A nanobody against an archaeal Lrp/AsnC regulator

The target was an Lrp/AsnC family transcriptional regulator from a Thermoprotei archaeon, possibly a single domain of it.

Target sequence: MVEAYIHIRVETGKGPEVIKQLRALPEVKEVHPVTGPYDIIAKIEVTNTKALTELLVTKMHKIEGIRDTTTSIILD

The site combined a helical surface (L52, T53, L56, V57, H61, K62) with strand residues (R9, R67 to T71, I73) and loop residues E11 and I66. The binder was a 115-residue nanobody, numbered sequentially rather than by an antibody scheme.

Starting design: EVQLVESGGGLVQAGESLRLSCAASGSDLDYARVGWYRQPPGKQREGVAAIDPDGTIEYAESVKGRFAISKANAKNTVYLQMNSLRPEDTAVYYCKVMDILATYWGQGTQVTVSS

Computed backbone of the complex, before any changes:
């Protein structure tokens, strides 16, 4: 089990649509709009590092409106 | 530190070609999705072409058949060959690299196509 927080910046006006699409992904357990330098924080759970790569590198970038992501892998 | 350096932009006439290059350091493009985005004047940034780590290539419908993305892994460099350029292709073109840690963007290179 690998858990991570993903900090997401979105293109102007794309927040609600990005949140909707993130919530549709089974690996994504929490999605919240937030204040600060990022627009959205998501918590994800995947089985292994291969699944992490597929989610982050392949699936999430197919969501229109995501500009930037930063991954924080949970170490405990 | 990840750095992306774009080059190859310029001013051309409609119908001509340009080749953009993006040299990456600090991120191994073998394990990243790499691509090109563009921002036309007064519009939001839009995707142009991308290569997944498994070699799958995607193109925006507006550039299919005219643009070709390729990657030279030994040089850690991604290219965009732009043929049959049209005035509507005028934009700042950005290299984008996405690995498991983050998204990285280049500084952008201007492409201007006059009629």
């Amino acid at each position: 089990m690998v858990e991570a927080y993903i900090h997401i910046r979105v293109e102007t006006g794309k927040g609600p649509e990005v949140i909707k699409q993130l919530r549709a992904l089974p690996e994504v357990k929490e999605v919240h709009p937030v204040t600060g330098p990022y627009d959205i924080i998501a918590k994800i759970e995947v089985t292994n590092t291969k699944a992490l790569t597929e989610l982050l590198v392949t699936k999430m970038h197919k969501i229109e409106g995501i500009r930037d992501t930063t991954t924080s892998i949970i170490l405990d | 530190e990840v750095q992306l350096v774009e080059s190859g932009g310029g001013l051309v006439q409609a119908g001509e070609s340009l080749r953009l290059s993006c040299a990456a350091s600090g991120s191994d493009l073998d394990y990243a999705r790499v691509g090109w985005y563009r921002q036309p004047p007064g519009k939001q940034r839009e995707g142009v072409a991308a290569i997944d780590p498994d070699g799958t290539i995607e193109y925006a419908e507006s550039v299919k058949g005219r643009f070709a993305i390729s990657k030279a892994n030994a040089k850690n460099t991604v290219y965009l060959q732009m043929n049959s350029l049209r005035p509507e292709d005028t934009a700042v073109y950005y290299c984008k690299v996405m690995d498991i840690l983050a998204t990285y963007w280049g500084q952008g290179t201007q492409v201007t196509v006059s009629s």

Nothing was measured in a lab: structures and outcomes alike came from a computer model's view of the interface. Each design was made from, and compared with, the best so far, called the working design. All substitutions were in the binder.

1. R33Y changed a CDR1 arginine that lay against target H61 and hydrogen-bonded to it. Predicted binding was essentially unchanged, so the working design stayed. Tyrosine still rested on H61 without the hydrogen bond, and binder T103 gained a backbone hydrogen bond to target T69. The arginine's bond seemed dispensable.

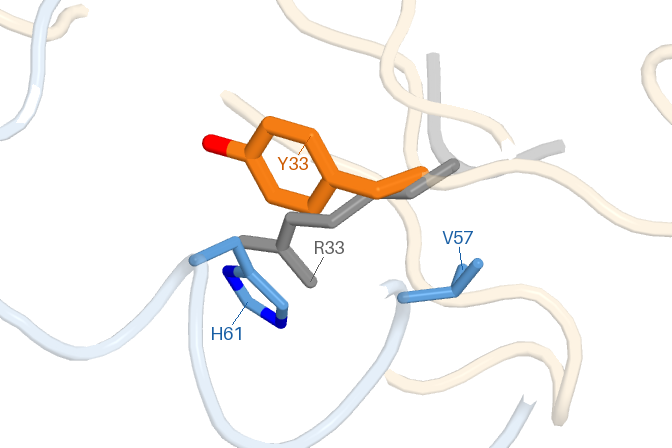
R33Y near target V57 and H61, with the old side chain gray, the new one orange and target residues blue. Throughout, dashed lines are the polar contacts of just the one model drawn; the description keeps to bonds found in a majority of the models.

2. D52Y/A102G altered a CDR2 aspartate that grazed target T58 and H61, and a CDR3 alanine that brushed T69 and T70. The pair was predicted to diminish binding and was dropped. The model could not place this binder reliably. Tyrosine may have crowded the helix, or glycine loosened CDR3, but neither was tested alone.

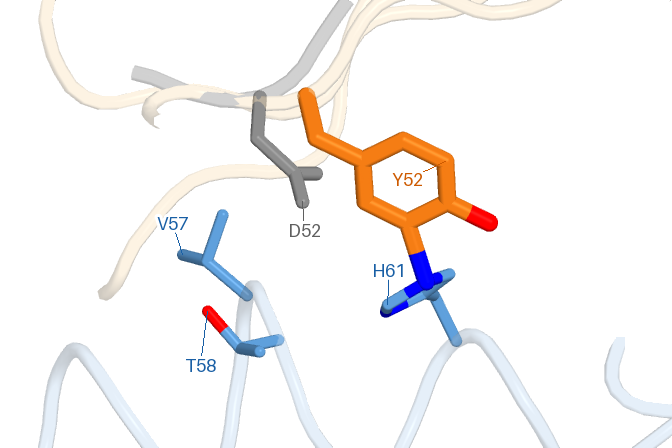
D52Y with target V57, T58 and H61.

3. P53E/T103N replaced a CDR2 proline resting on target V57 and a CDR3 threonine that lay against D68 and hydrogen-bonded to T69 through both backbone and side chain. Predicted binding diminished sharply, and the design was discarded. No dependable complex emerged. A charge beside hydrophobic V57 and an altered fit along the strand were both plausible costs.

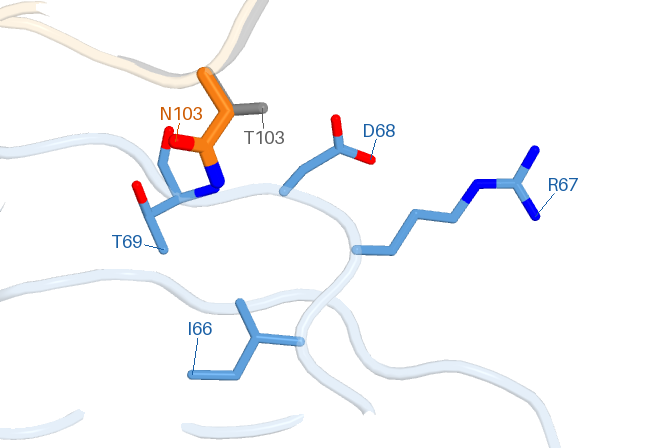
T103N laid onto the earlier design's pose, with target I66, R67, D68 and T69.

4. T103L changed only that threonine, the partner of target D68 and T69. It was predicted to diminish binding greatly and was not kept. The binder's position became uncertain. Leucine lacks threonine's hydroxyl and the branching next to the backbone that favors strands, and either could have mattered for pairing with the target.

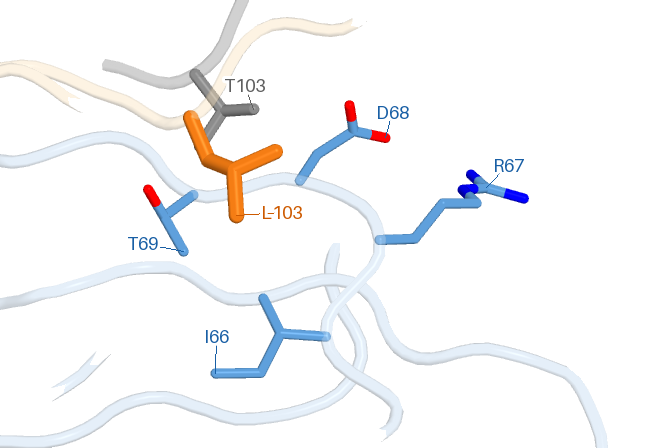
T103L beside target I66, R67, D68 and T69.

5. K96S/L101P changed a CDR3 lysine lightly touching target I66 and R67, and a leucine whose backbone hydrogen-bonded to that of T71. Binding was predicted to diminish steeply, so the pair was rejected. The model found no convincing arrangement. Proline has no backbone NH and fits strands poorly, making it a natural suspect, though K96S may have contributed.

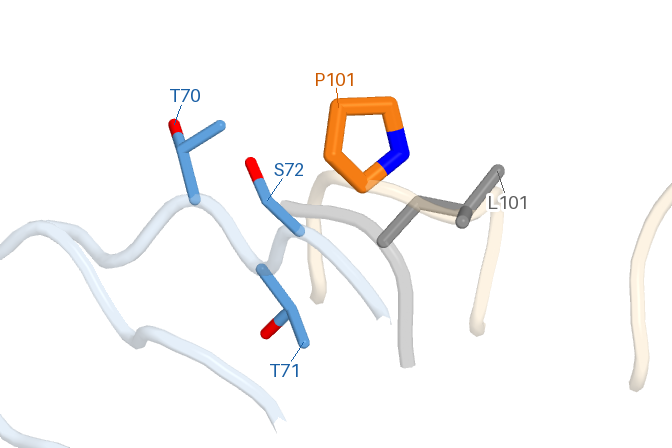
L101P with target T70, T71 and S72.

6. R33I/I100T replaced the arginine at target H61 and a CDR3 isoleucine that sat against T53 while its backbone bonded to T71. This design was set aside, as it was predicted to diminish binding severely. Its docking was unresolved. Threonine may have been too polar for the largely hydrophobic patch around T53, but its effect could not be separated from that of R33I.

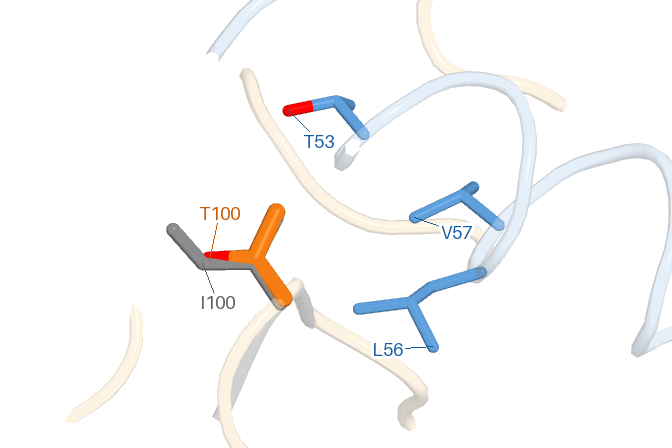
I100T near target T53, L56 and V57.

7. L101G removed the side chain from the residue paired, backbone to backbone, with target T71. Predicted binding held about level, and the working design was retained. Glycine preserved the pairing and added a backbone hydrogen bond to T71. At this stage, position 101 apparently contributed mainly through its main chain.

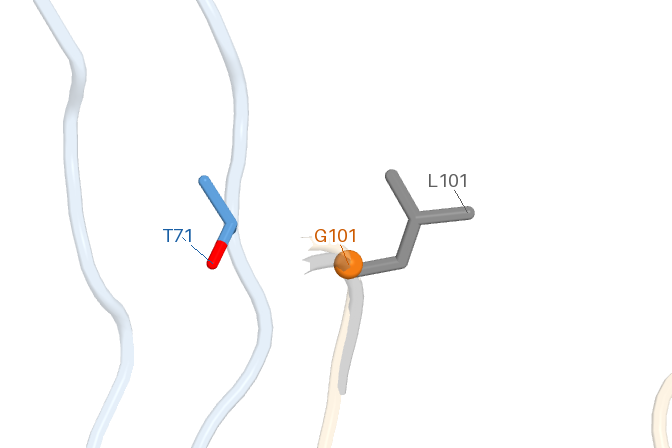
L101G next to target T71.

8. T103E put a carboxylate in place of the threonine contacting target D68 and T69. The model predicted greatly diminished binding, and the substitution was abandoned. No trustworthy placement remained. Repulsion from D68 was possible, but uncharged leucine had also fared badly, suggesting that the loss of threonine's compact shape or hydroxyl was the shared problem.

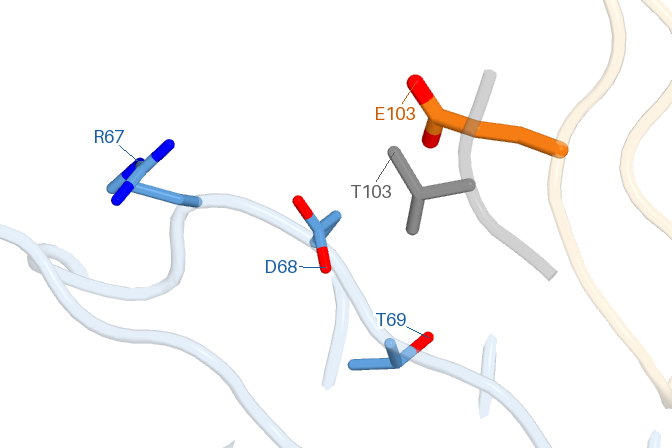
T103E with target R67, D68 and T69.

9. A102T/T103K changed both the alanine skimming target T69 and T70 and the threonine bonded to T69. Together they were predicted to diminish binding heavily and were not carried forward. The model could not settle on a complex. Lysine might have complemented target D68, but any such attraction seemed insufficient, with A102T an additional unknown.

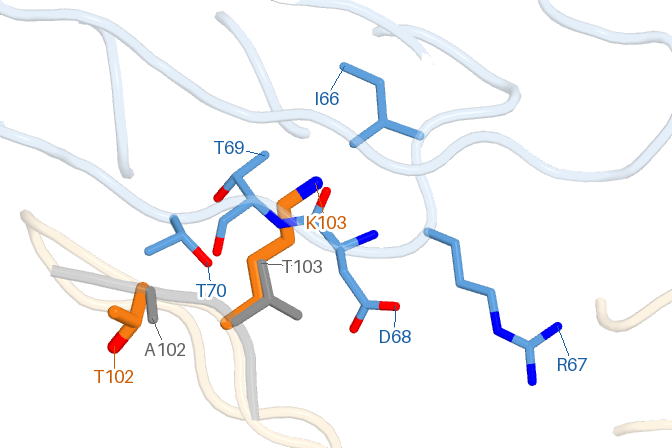
T103K and A102T laid onto the earlier design's pose, with target I66, R67, D68, T69 and T70.

10. R33Y/I57T exchanged the arginine bonded to target H61 and a CDR2 isoleucine with no consistent target contact. The prediction showed no real change in binding, leaving the working design as it was. Tyrosine now lay against both target V57 and H61, while the new threonine made no lasting contact. The ring's packing may have offset the lost hydrogen bond.

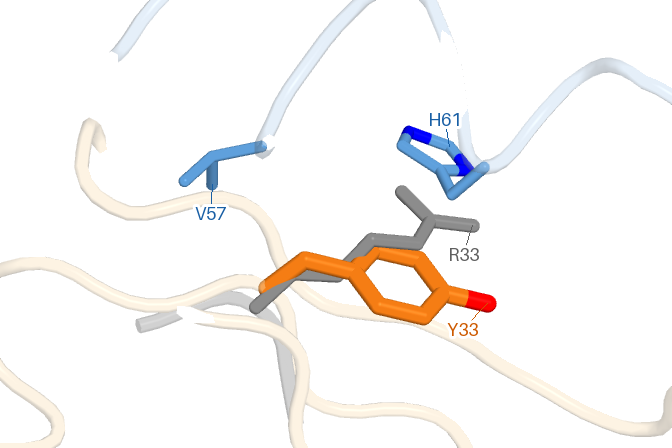
R33Y with target V57 and H61.

11. E58Y/I100L replaced a CDR2 glutamate salt-bridged to target K62 and the isoleucine that met T53 and T71. Diminished binding was predicted, and neither substitution was kept. The binder's placement was doubtful. Tyrosine could not supply the negative charge, and leucine, though as hydrophobic as isoleucine, branches differently. Either could have been responsible.

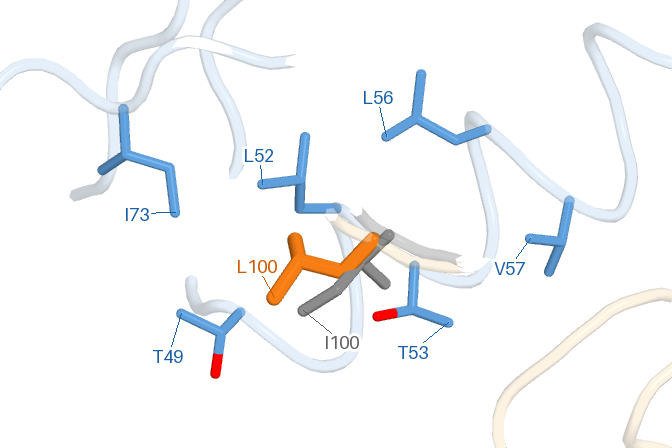
I100L among target T49, L52, T53, L56, V57 and I73.

12. Y31H swapped a CDR1 tyrosine that only grazed target V57 for a smaller ring. It was predicted to boost binding, and this became the working design. Histidine touched V57 just as faintly, so its contacts did not explain the gain.

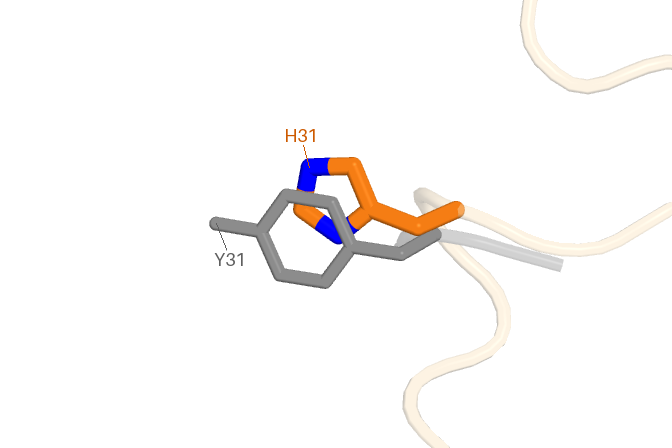
Y31H, with no target residue close enough to be drawn.

13. M98R changed a CDR3 methionine that had started against target V57 and now lay against H61. Predicted binding diminished drastically, so methionine stayed. The model gave no reliable structure for the complex. A flexible, nonpolar side chain probably suited this spot beside the helix, where arginine's bulky charged tip would be hard to accommodate.

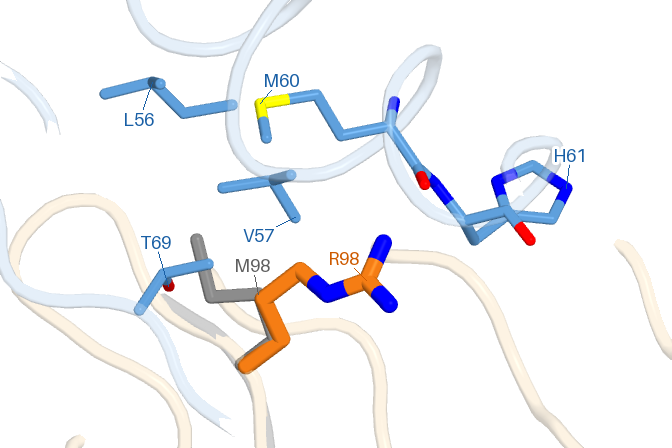
M98R near target L56, V57, M60, H61 and T69.

14. M98R/T103Y replaced both the methionine on target H61 and the threonine at D68 and T69. The combination was predicted to diminish binding markedly and was discarded. Again the docking was uncertain. Since M98R alone had caused a large loss, this said little about tyrosine except that it offered no rescue.

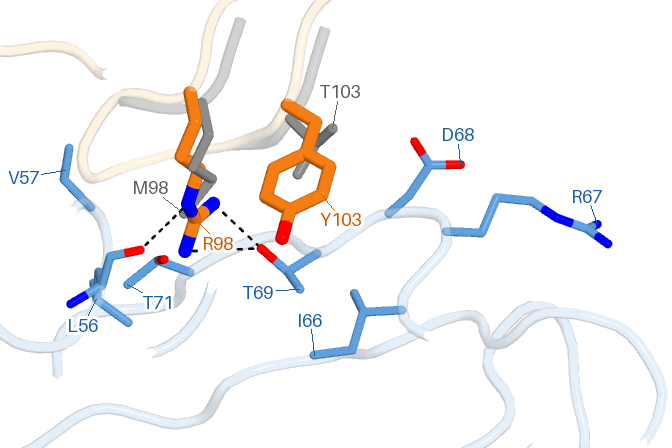
T103Y and M98R with target L56, V57, I66, R67, D68, T69 and T71.

15. A32S/R33K altered a CDR1 alanine in slight contact with target V57 and the arginine, which by now also rested on V57. A boost in binding was predicted, and both substitutions entered the working design. Serine made no consistent contact, while lysine hydrogen-bonded to the backbone of target H61. Elsewhere, binder D54 formed a salt bridge with target K62, M98 met D68, and I100 reached L56. The gain may have come from this broader reseating, which could not be assigned to either substitution alone.

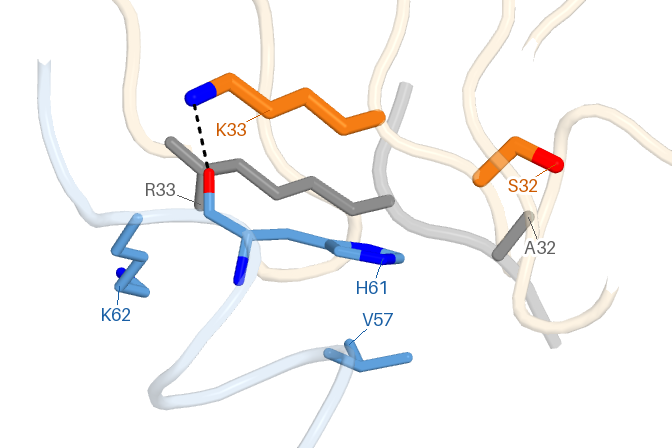
R33K and A32S with target V57, H61 and K62.

16. D99L/I100V changed a CDR3 aspartate at the fringe of target H61 and T69, and the isoleucine lying on T53 and L56 with its backbone bonded to T71. The pair was predicted to boost binding and was adopted into the working design. Leucine remained peripheral, while valine kept the T71 bond and nestled against target L52 and T53. Binder L101 now leaned on T71, and framework Q44 lost its hydrogen bond to target T12. Valine retains isoleucine's branching and nonpolar character, unlike leucine and threonine respectively, which may have suited this patch. Removing the charge at 99 could equally have helped.

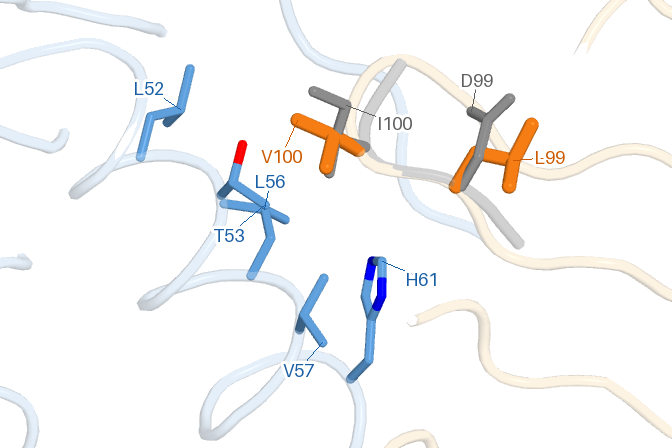
I100V and D99L with target L52, T53, L56, V57 and H61.

17. P53S/L101G replaced the proline on target V57 and the leucine that now met T71 with both side chain and backbone. Binding was predicted to diminish, and the working design stood. Serine hydrogen-bonded to the backbone of V57, and glycine kept the T71 pairing but lost the side-chain contact. Binder V100 shifted from target L52 to L56, and binder D52 met K62. The new contacts apparently did not repay the lost nonpolar packing. L101G had been neutral earlier, but leucine had since gained a contact, so P53S could not take sole blame.

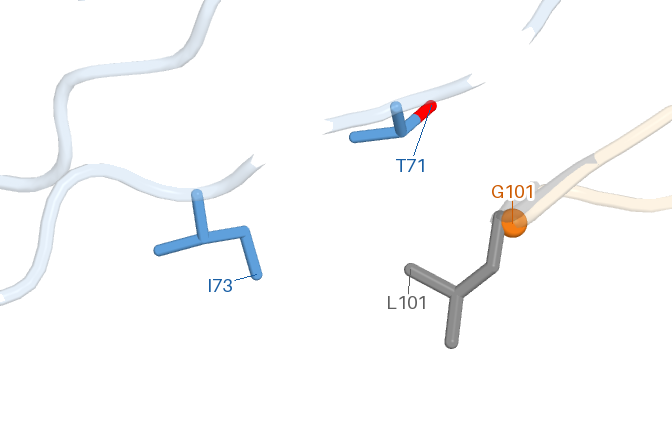
L101G beside target T71 and I73.

The best overall was design 16, which carried Y31H/A32S/R33K/D99L/I100V. It had a confidently modelled interface and was predicted to boost binding greatly over the start.

Final design: EVQLVESGGGLVQAGESLRLSCAASGSDLDHSKVGWYRQPPGKQREGVAAIDPDGTIEYAESVKGRFAISKANAKNTVYLQMNSLRPEDTAVYYCKVMLVLATYWGQGTQVTVSS

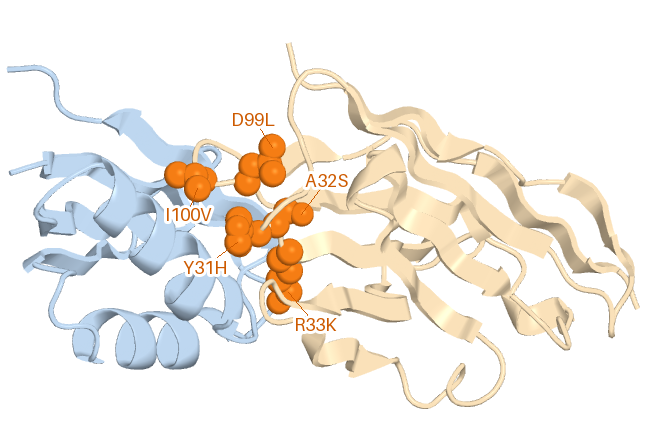
The final complex, with the target pale blue, the binder pale orange and side chains that differ from the start as orange spheres.

For this target, the predictions favored a CDR3 that paired with the exposed strand, binder 101 with target T71 and binder 103 with T69. Threonine at 103 was the clearest preference, since every design replacing it fared far worse. Binder K96 and W105 extended this contact to target R67 and D68.

Along the helical surface, the predictions favored nonpolar side chains: valine at binder 100 against target L52 and T53, methionine at 98 against H61, and proline at 53 against V57. Polar contacts completed the site, with binder K33 reaching the H61 backbone and D54 pairing with target K62, although position 33 had also tolerated tyrosine. Histidine at 31 was preferred for no visible reason, and S32 and L99 arrived only alongside other substitutions.

The predictions argued most directly against replacing T103 or putting arginine at 98. On evidence from paired substitutions only, they also discouraged proline at 101 and polar residues at 53 or 100.